The target is toluene-4-monooxygenase system protein D: MKNPVGPILRMGDEVEQVIAAIEDDNPDKEIEVVDRGAYVRVQGEDRVVLTEETLRRYLGSEFEIRSLETMMSSFAGRAITTSGAIVWERISARKAAAAGKGVRA

The starting binder is a nanobody, numbered sequentially along its chain: QGQLVESGGGLVQPGGSLRLSCADAGSLSIANIAGWYRQAPGKERELVARITFLGGTDYADFVKGRFTISRDNAKSTLYLQMNSLKPEDTAMYYCAKVRRINGEPEPSYWGQGTRVTVSA

Structure prediction before any mutation:
């Protein structure tokens, strides 16, 4: 795997459900899982998506994607959060907006 | 790359034991679900056992009580302890990575297999 991206999860009872949701949301990608004891690295090539809809299928209809923060200690790549999804992607996979804006954040 | 490599097969007498191992060569990654399957000569491949990331197990009806699946996630290794072997257990045994597709567990990647022969 050249550009692994994805969450690093604190080990816990819900880890396998989160991994299953990631597998479901990325059907065309191999999802690798690396167990480091206290933490589990979950990763795919270039871009990994995780949606609230799929998380709810595994973790319950009331689950909110924001609650993933209690489980996620870190991540590889860049994380982009929307109201219904989180995306991890390679840092160099995105281009600056076409407007040529500076690096001011 | 993740090539699954089975080992531990061989020739054994009825009532004997074997321990199969499966390693993901060159990688420490593991599957969320892993499993052992078997194929006897002239038969279709069938599930023997599956194990989840946290250790939940699922055994085929013919196997419960005699075989035990286990995994060592830190070593990316899957095991099958086979006790009280019978001639009908003679088959090629494969490990597999299993992933959910639309919620259903489906094998997605296979090892090359290790042969188990049970005969006097």
């Amino acid at each position: 795997m050249k550009n692994p991206v994805g969450p690093i999860l604190r080990m816990g009872d819900e880890v396998e459900q989160v991994i299953a949701a990631i597998e479901d949301d990325n059907p065309d990608k191999e999802i690798e899982v690396v167990d480091r004891g206290a933490y589990v690295r979950v990763q795919g090539e270039d871009r990994v998506v995780l949606t609230e809809e799929t998380l709810r299928r595994y973790l319950g209809s009331e689950f909110e994607i924001r609650s993933l923060e209690t489980m996620m200690s870190s991540f590889a790549g860049r994380a982009i959060t929307t109201s219904g999804a989180i995306v991890w992607e390679r840092i160099s996979a995105r281009k600056a907006a076409a407007a040529g804006k500076g690096v001011r954040a | 790359q993740g090539q699954l490599v089975e080992s531990g097969g061989g020739l054994v007498q009825p009532g004997g034991s074997l321990r199969l191992s499966c390693a993901d060569a060159g990688s420490l990654s593991i599957a969320n679900i892993a499993g052992w399957y078997r194929q006897a000569p002239g038969k279709e491949r069938e599930l023997v056992a599956r194990i989840t990331f946290l250790g939940g197990t699922d055994y085929a009806d013919f196997v419960k009580g005699r075989f035990t699946i286990s995994r060592d996630n830190a070593k990316s290794t899957l095991y099958l302890q086979m006790n009280s072997l019978k001639p009908e257990d003679t088959a090629m045994y494969y490990c597999a990575k299993v992933r959910r597709i639309n919620g259903e567990p489906e094998p997605s990647y296979w090892g090359q297999g290790t042969r188990v022969t049970v005969s006097a």

However plausible they look, the structures and binding effects described here are all computed, not measured.

Problem: What does I30V do in the binder's CDR1?

Solution: Predicted affinity rises, and this mutant becomes the best design so far. Like isoleucine, valine rests against target V33 and shares a backbone hydrogen bond with it. Farther off, the backbone of binder G103 gains a bond to target Y58, but the local contacts don't explain the improvement.

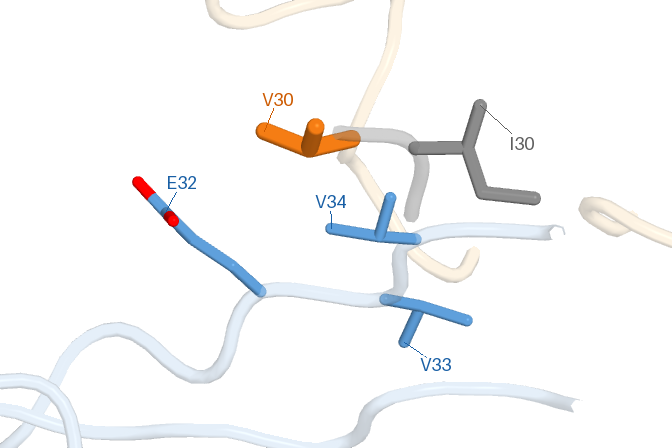
I30V, with the old side chain gray, the new one orange, and target E32, V33 and V34 blue. These views use one predicted model apiece and draw its polar contacts as dashes; only those that persist from model to model count as bonds in the text.

Problem: How does F53L+R100V, spanning CDR2 and CDR3, fare?

Solution: It brings a large predicted loss. Binder F53 had nestled among target V15, I19, V33, D35 and V40, while binder R100 touched target A20 and bonded to E23 through its own backbone. The mutant cannot be placed reliably, and this result alone doesn't separate the substitutions.

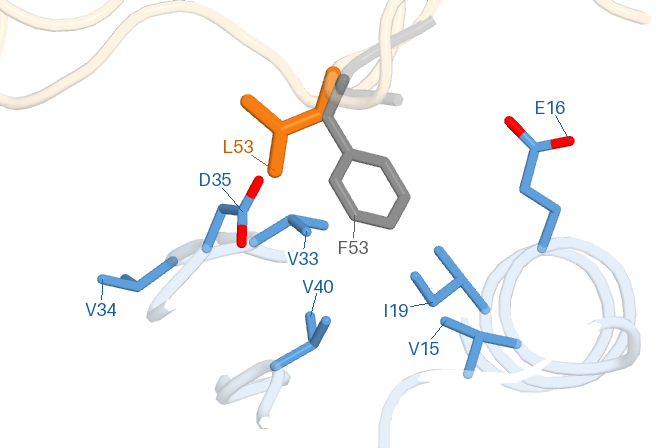
F53L laid onto the earlier pose, near target V15, I19, V33 and V40.

Problem: What about V30Q in CDR1?

Solution: Predicted affinity falls. Glutamine keeps the backbone bond to target V33 but leans on E32 and V34 instead of V33 itself. A compact hydrophobic side chain may suit this target strand better than a long polar one.

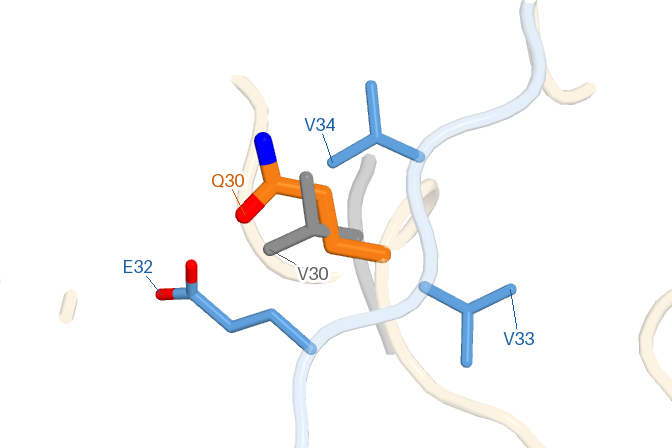
V30Q beside target E32, V33 and V34.

Problem: What happens with V30K+N32I in the same loop?

Solution: The pair gives a predicted loss. Lysine keeps the backbone bond but trades packing on target V33 for E32. Isoleucine extends asparagine's contact with target I19 to E23, I31 and V33. Meanwhile, binder R99 stops packing against target E23, and binder G103 loses its bond to target Y58. Neither substitution can be blamed alone.

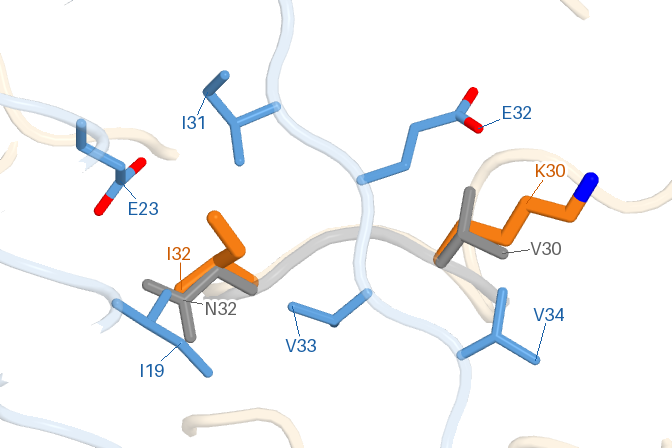
V30K+N32I with target I19, E23, I31, E32 and V33.

Problem: Does D58Y in the binder's CDR2 change anything?

Solution: Predicted affinity falls. Neither aspartate nor tyrosine makes lasting contact with the target, so the interface offers no explanation.

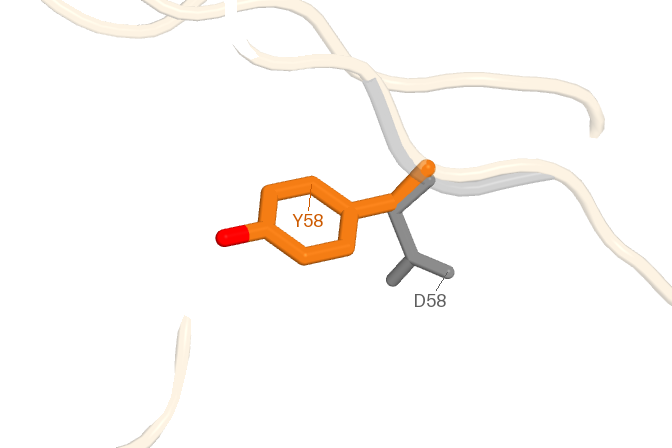
D58Y, with the old binder laid onto the new pose and no target residue close enough to draw.

Problem: How does CDR3 respond to R100I?

Solution: The result is a predicted loss. Arginine sat against A20 and E23 on a target helix. With isoleucine, the binder docks differently, and this residue touches target E30 and E32 and pairs its backbone with V33, previously the partner of binder V30.

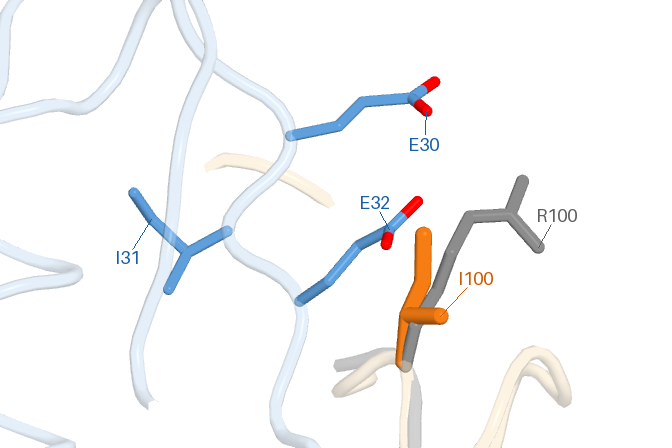
R100I near target E30, I31 and E32, with the old binder laid onto the new pose.

Problem: And R100P?

Solution: Predicted affinity falls sharply, and no convincing pose emerges. Proline restricts the backbone and lacks an amide hydrogen, so it may be incompatible with the backbone bond that arginine made to target E23.

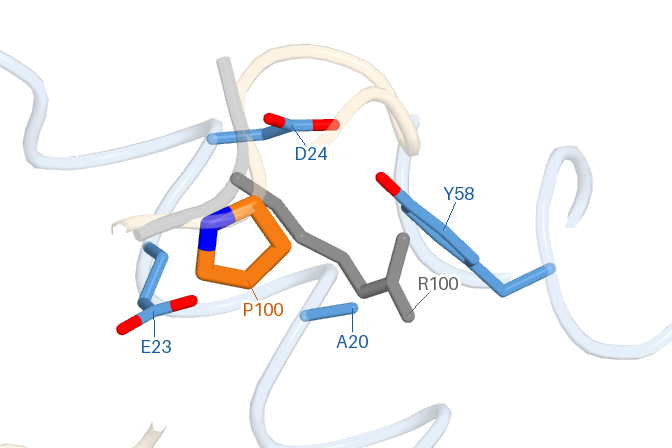
R100P laid onto the earlier pose, beside target A20, E23, D24 and Y58.

Problem: What does R100L do?

Solution: It causes a large predicted loss. Like isoleucine, leucine leaves target A20 and E23 for E30, E32 and the V33 backbone in a different pose. Branched hydrophobic side chains here seem poor at holding CDR3 against the helix.

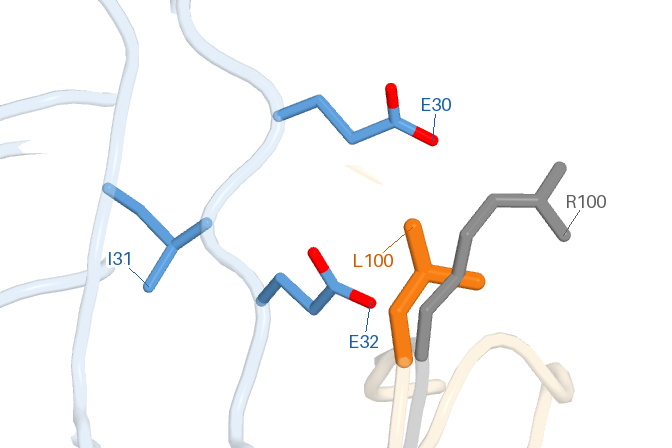
R100L near target E30, I31 and E32, with the old binder laid onto the new pose.

Problem: How does F53L behave on its own?

Solution: Predicted affinity is essentially unchanged, and the best design so far still carries only I30V. Leucine gives up the ring's largely hydrophobic patch around target V15, I19 and V33, and instead touches target E16 and makes a backbone bond to it. This tolerance suggests that the F53L+R100V loss came from R100V or from the combination.

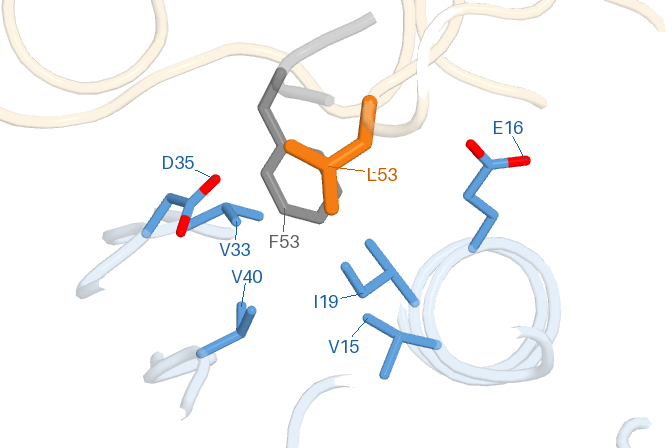
F53L among target V15, E16, I19, V33, D35 and V40.

Problem: What comes of T52K+I101R, in CDR2 and CDR3?

Solution: There is a predicted gain, and both substitutions are carried forward. Lysine replaces threonine's hydrogen bond to target E16 with packing. Where isoleucine only grazed target D24, arginine lies against P27 and bonds to its backbone. Binder F53 also picks up target E16, while binder G103 loses its bond to target Y58. Added positive charge plausibly suits this acidic surface, though the credit can't be divided.

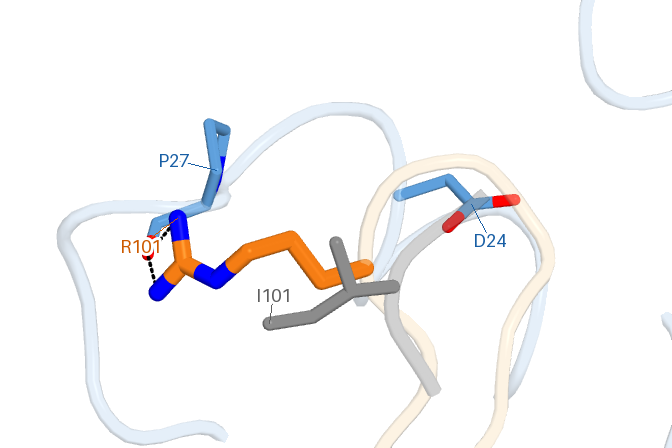
I101R beside target D24 and P27.

Problem: How does CDR2 take L54W?

Solution: Predicted affinity falls steeply. Leucine lay against target D13 and E16, with its backbone bonded to E16, whereas the mutant has no dependable pose. Tryptophan may be too bulky for this spot at the start of the helix.

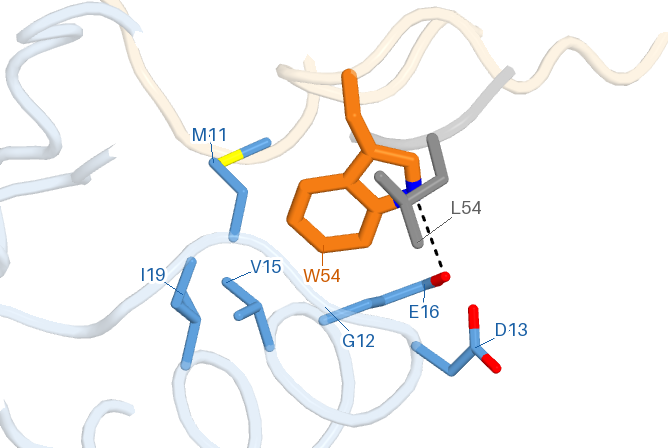
L54W with target M11, D13, V15 and E16.

Problem: What is the effect of G55D+R99K, in CDR2 and CDR3?

Solution: A large predicted loss follows, and the binder's placement becomes uncertain. Binder G55 had only brushed target E16, while binder R99 bonded to the backbone of target E23, N26, P27 and K29. Lysine probably can't reproduce that network, and aspartate may repel E16. Either or both could be responsible.

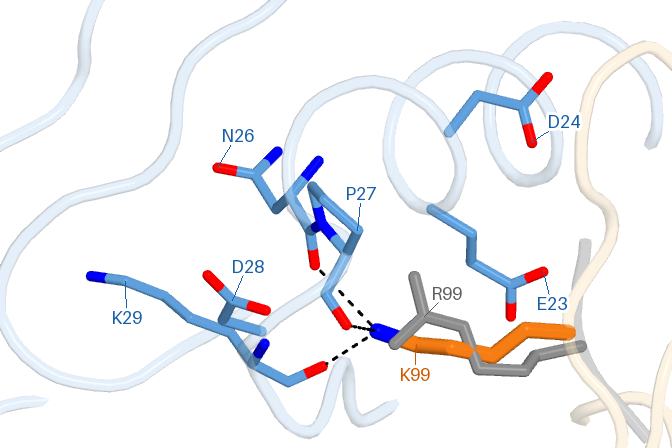
R99K beside target E23, N26, P27 and K29.

Problem: Where does R100S lead in CDR3?

Solution: Predicted affinity rises, and serine joins the best design so far. It keeps arginine's contact with target A20 and the backbone bond to E23. In place of packing against target Y58, it hydrogen-bonds to Y58 and D24, suggesting that a small hydroxyl group fits well between them.

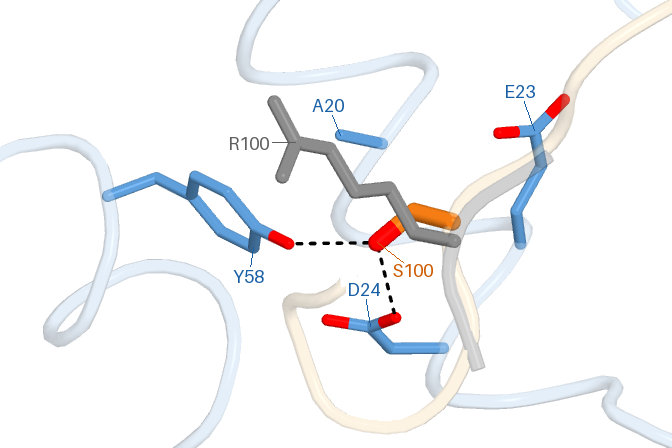
R100S with target A20, E23, D24 and Y58.

Problem: How does S100M compare?

Solution: It registers a predicted loss. Methionine touches target A20 and Y58 and preserves the backbone bond to E23, but the hydrogen bonds to D24 and Y58 disappear. Packing apparently doesn't make up for them.

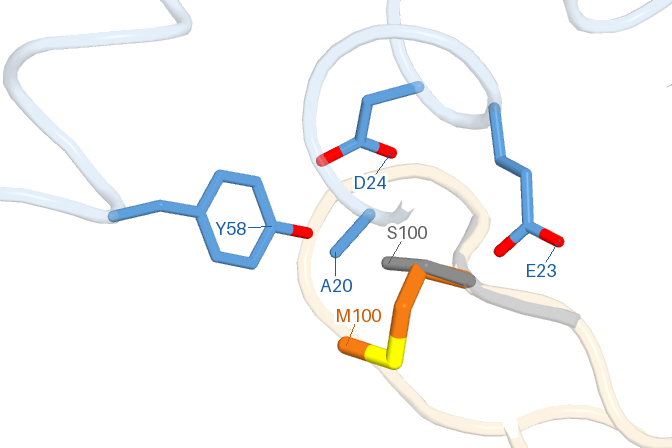
S100M with target A20, E23, D24 and Y58.

Problem: What about R99Y+S100R, side by side in CDR3?

Solution: Predicted affinity falls. Tyrosine abandons arginine's bonds to the target backbone, touching E30 and bonding to E32 instead. The new R100 forms a salt bridge with target D24 and bonds to Y58, but loses the backbone bond to E23. Binder K97 and R101 gain salt bridges too, while binder N73 and R101 lose their bonds to target D35 and P27, respectively. The new charge pairs seem not to repay the lost hydrogen bonds.

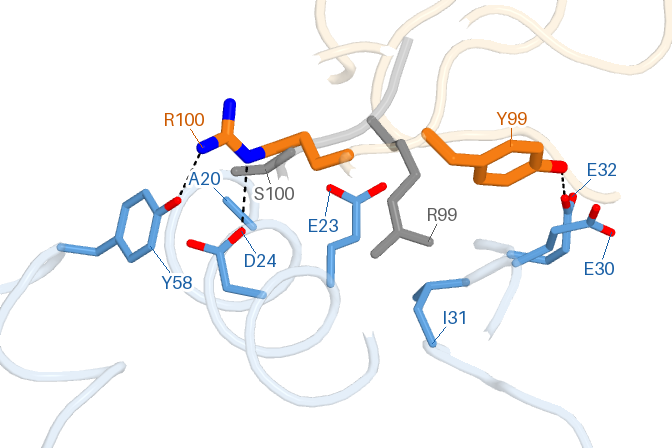
R99Y+S100R near target E23, D24, E30, E32 and Y58.

Problem: What does S29D+F53L do across CDR1 and CDR2?

Solution: It delivers a predicted gain, and both substitutions stay. Aspartate keeps serine's contact with target E32 and adds a hydrogen bond to the V33 backbone, despite the nearby negative charge of target E30. Leucine retains only target V33 from the ring's broad patch, and binder L28 now reaches target V34. F53L was neutral in an earlier design, which hints that S29D helps, but S29D is never tested alone.

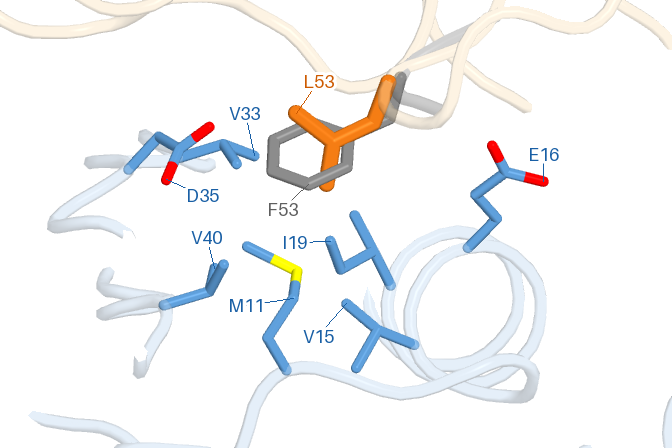
F53L among target M11, V15, E16, V33, D35 and V40.

Problem: How does N32M+R101F, in CDR1 and CDR3, turn out?

Solution: The predicted loss is large, with no trustworthy pose. Binder N32 had touched target I19 and bonded to the E16 backbone, while binder R101 bonded to target D24 and P27. Neither new side chain can donate a hydrogen bond, a plausible cause, though their separate effects are unknown.

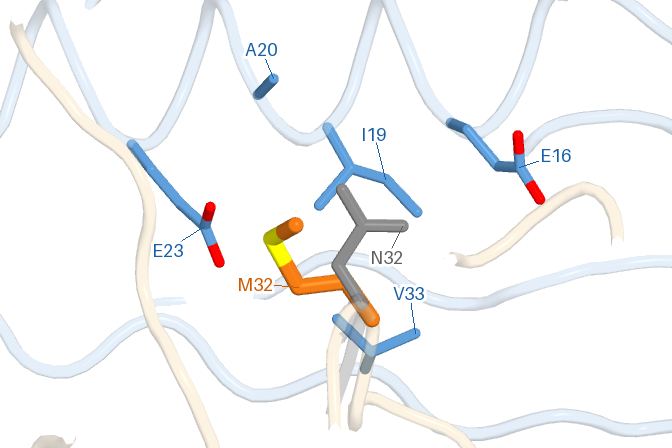
N32M laid onto the earlier pose, near target E16, I19, A20, E23 and V33.

The best design overall is S29D+I30V+T52K+F53L+R100S+I101R, with a confidently modelled interface and a large predicted gain over the start.

Its sequence is: QGQLVESGGGLVQPGGSLRLSCADAGSLDVANIAGWYRQAPGKERELVARIKLLGGTDYADFVKGRFTISRDNAKSTLYLQMNSLKPEDTAMYYCAKVRSRNGEPEPSYWGQGTRVTVSA

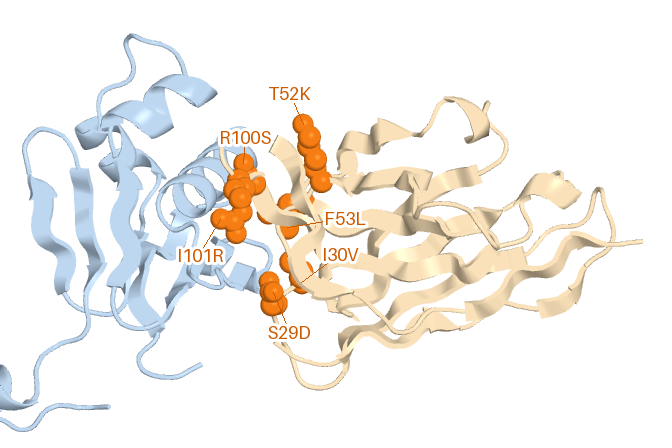
The whole final complex, with the target pale blue, the binder pale orange, and side chains that differ from the start as orange spheres.

Against this target, the predictions favor a binder that hydrogen-bonds to exposed backbone and acidic side chains. In CDR3, that means arginines at 99 and 101 for the target backbone between E23 and K29, and a small, polar serine at 100 for target D24 and Y58. In CDR1, it means a compact valine at 30 paired with target V33, aspartate at 29 bonding to the same strand, and asparagine at 32 reaching the E16 backbone. CDR2 does well with lysine at 52 and leucine at 54 beside target E16, and accepts either leucine or phenylalanine at 53. Framework N73 holds target D35.

The predictions disfavor proline or hydrophobic side chains at binder position 100, tryptophan at 54, tyrosine at 58 and long polar side chains at 30. They also argue against replacing binder N32, G55, R99 or R101, although that evidence comes only from paired substitutions.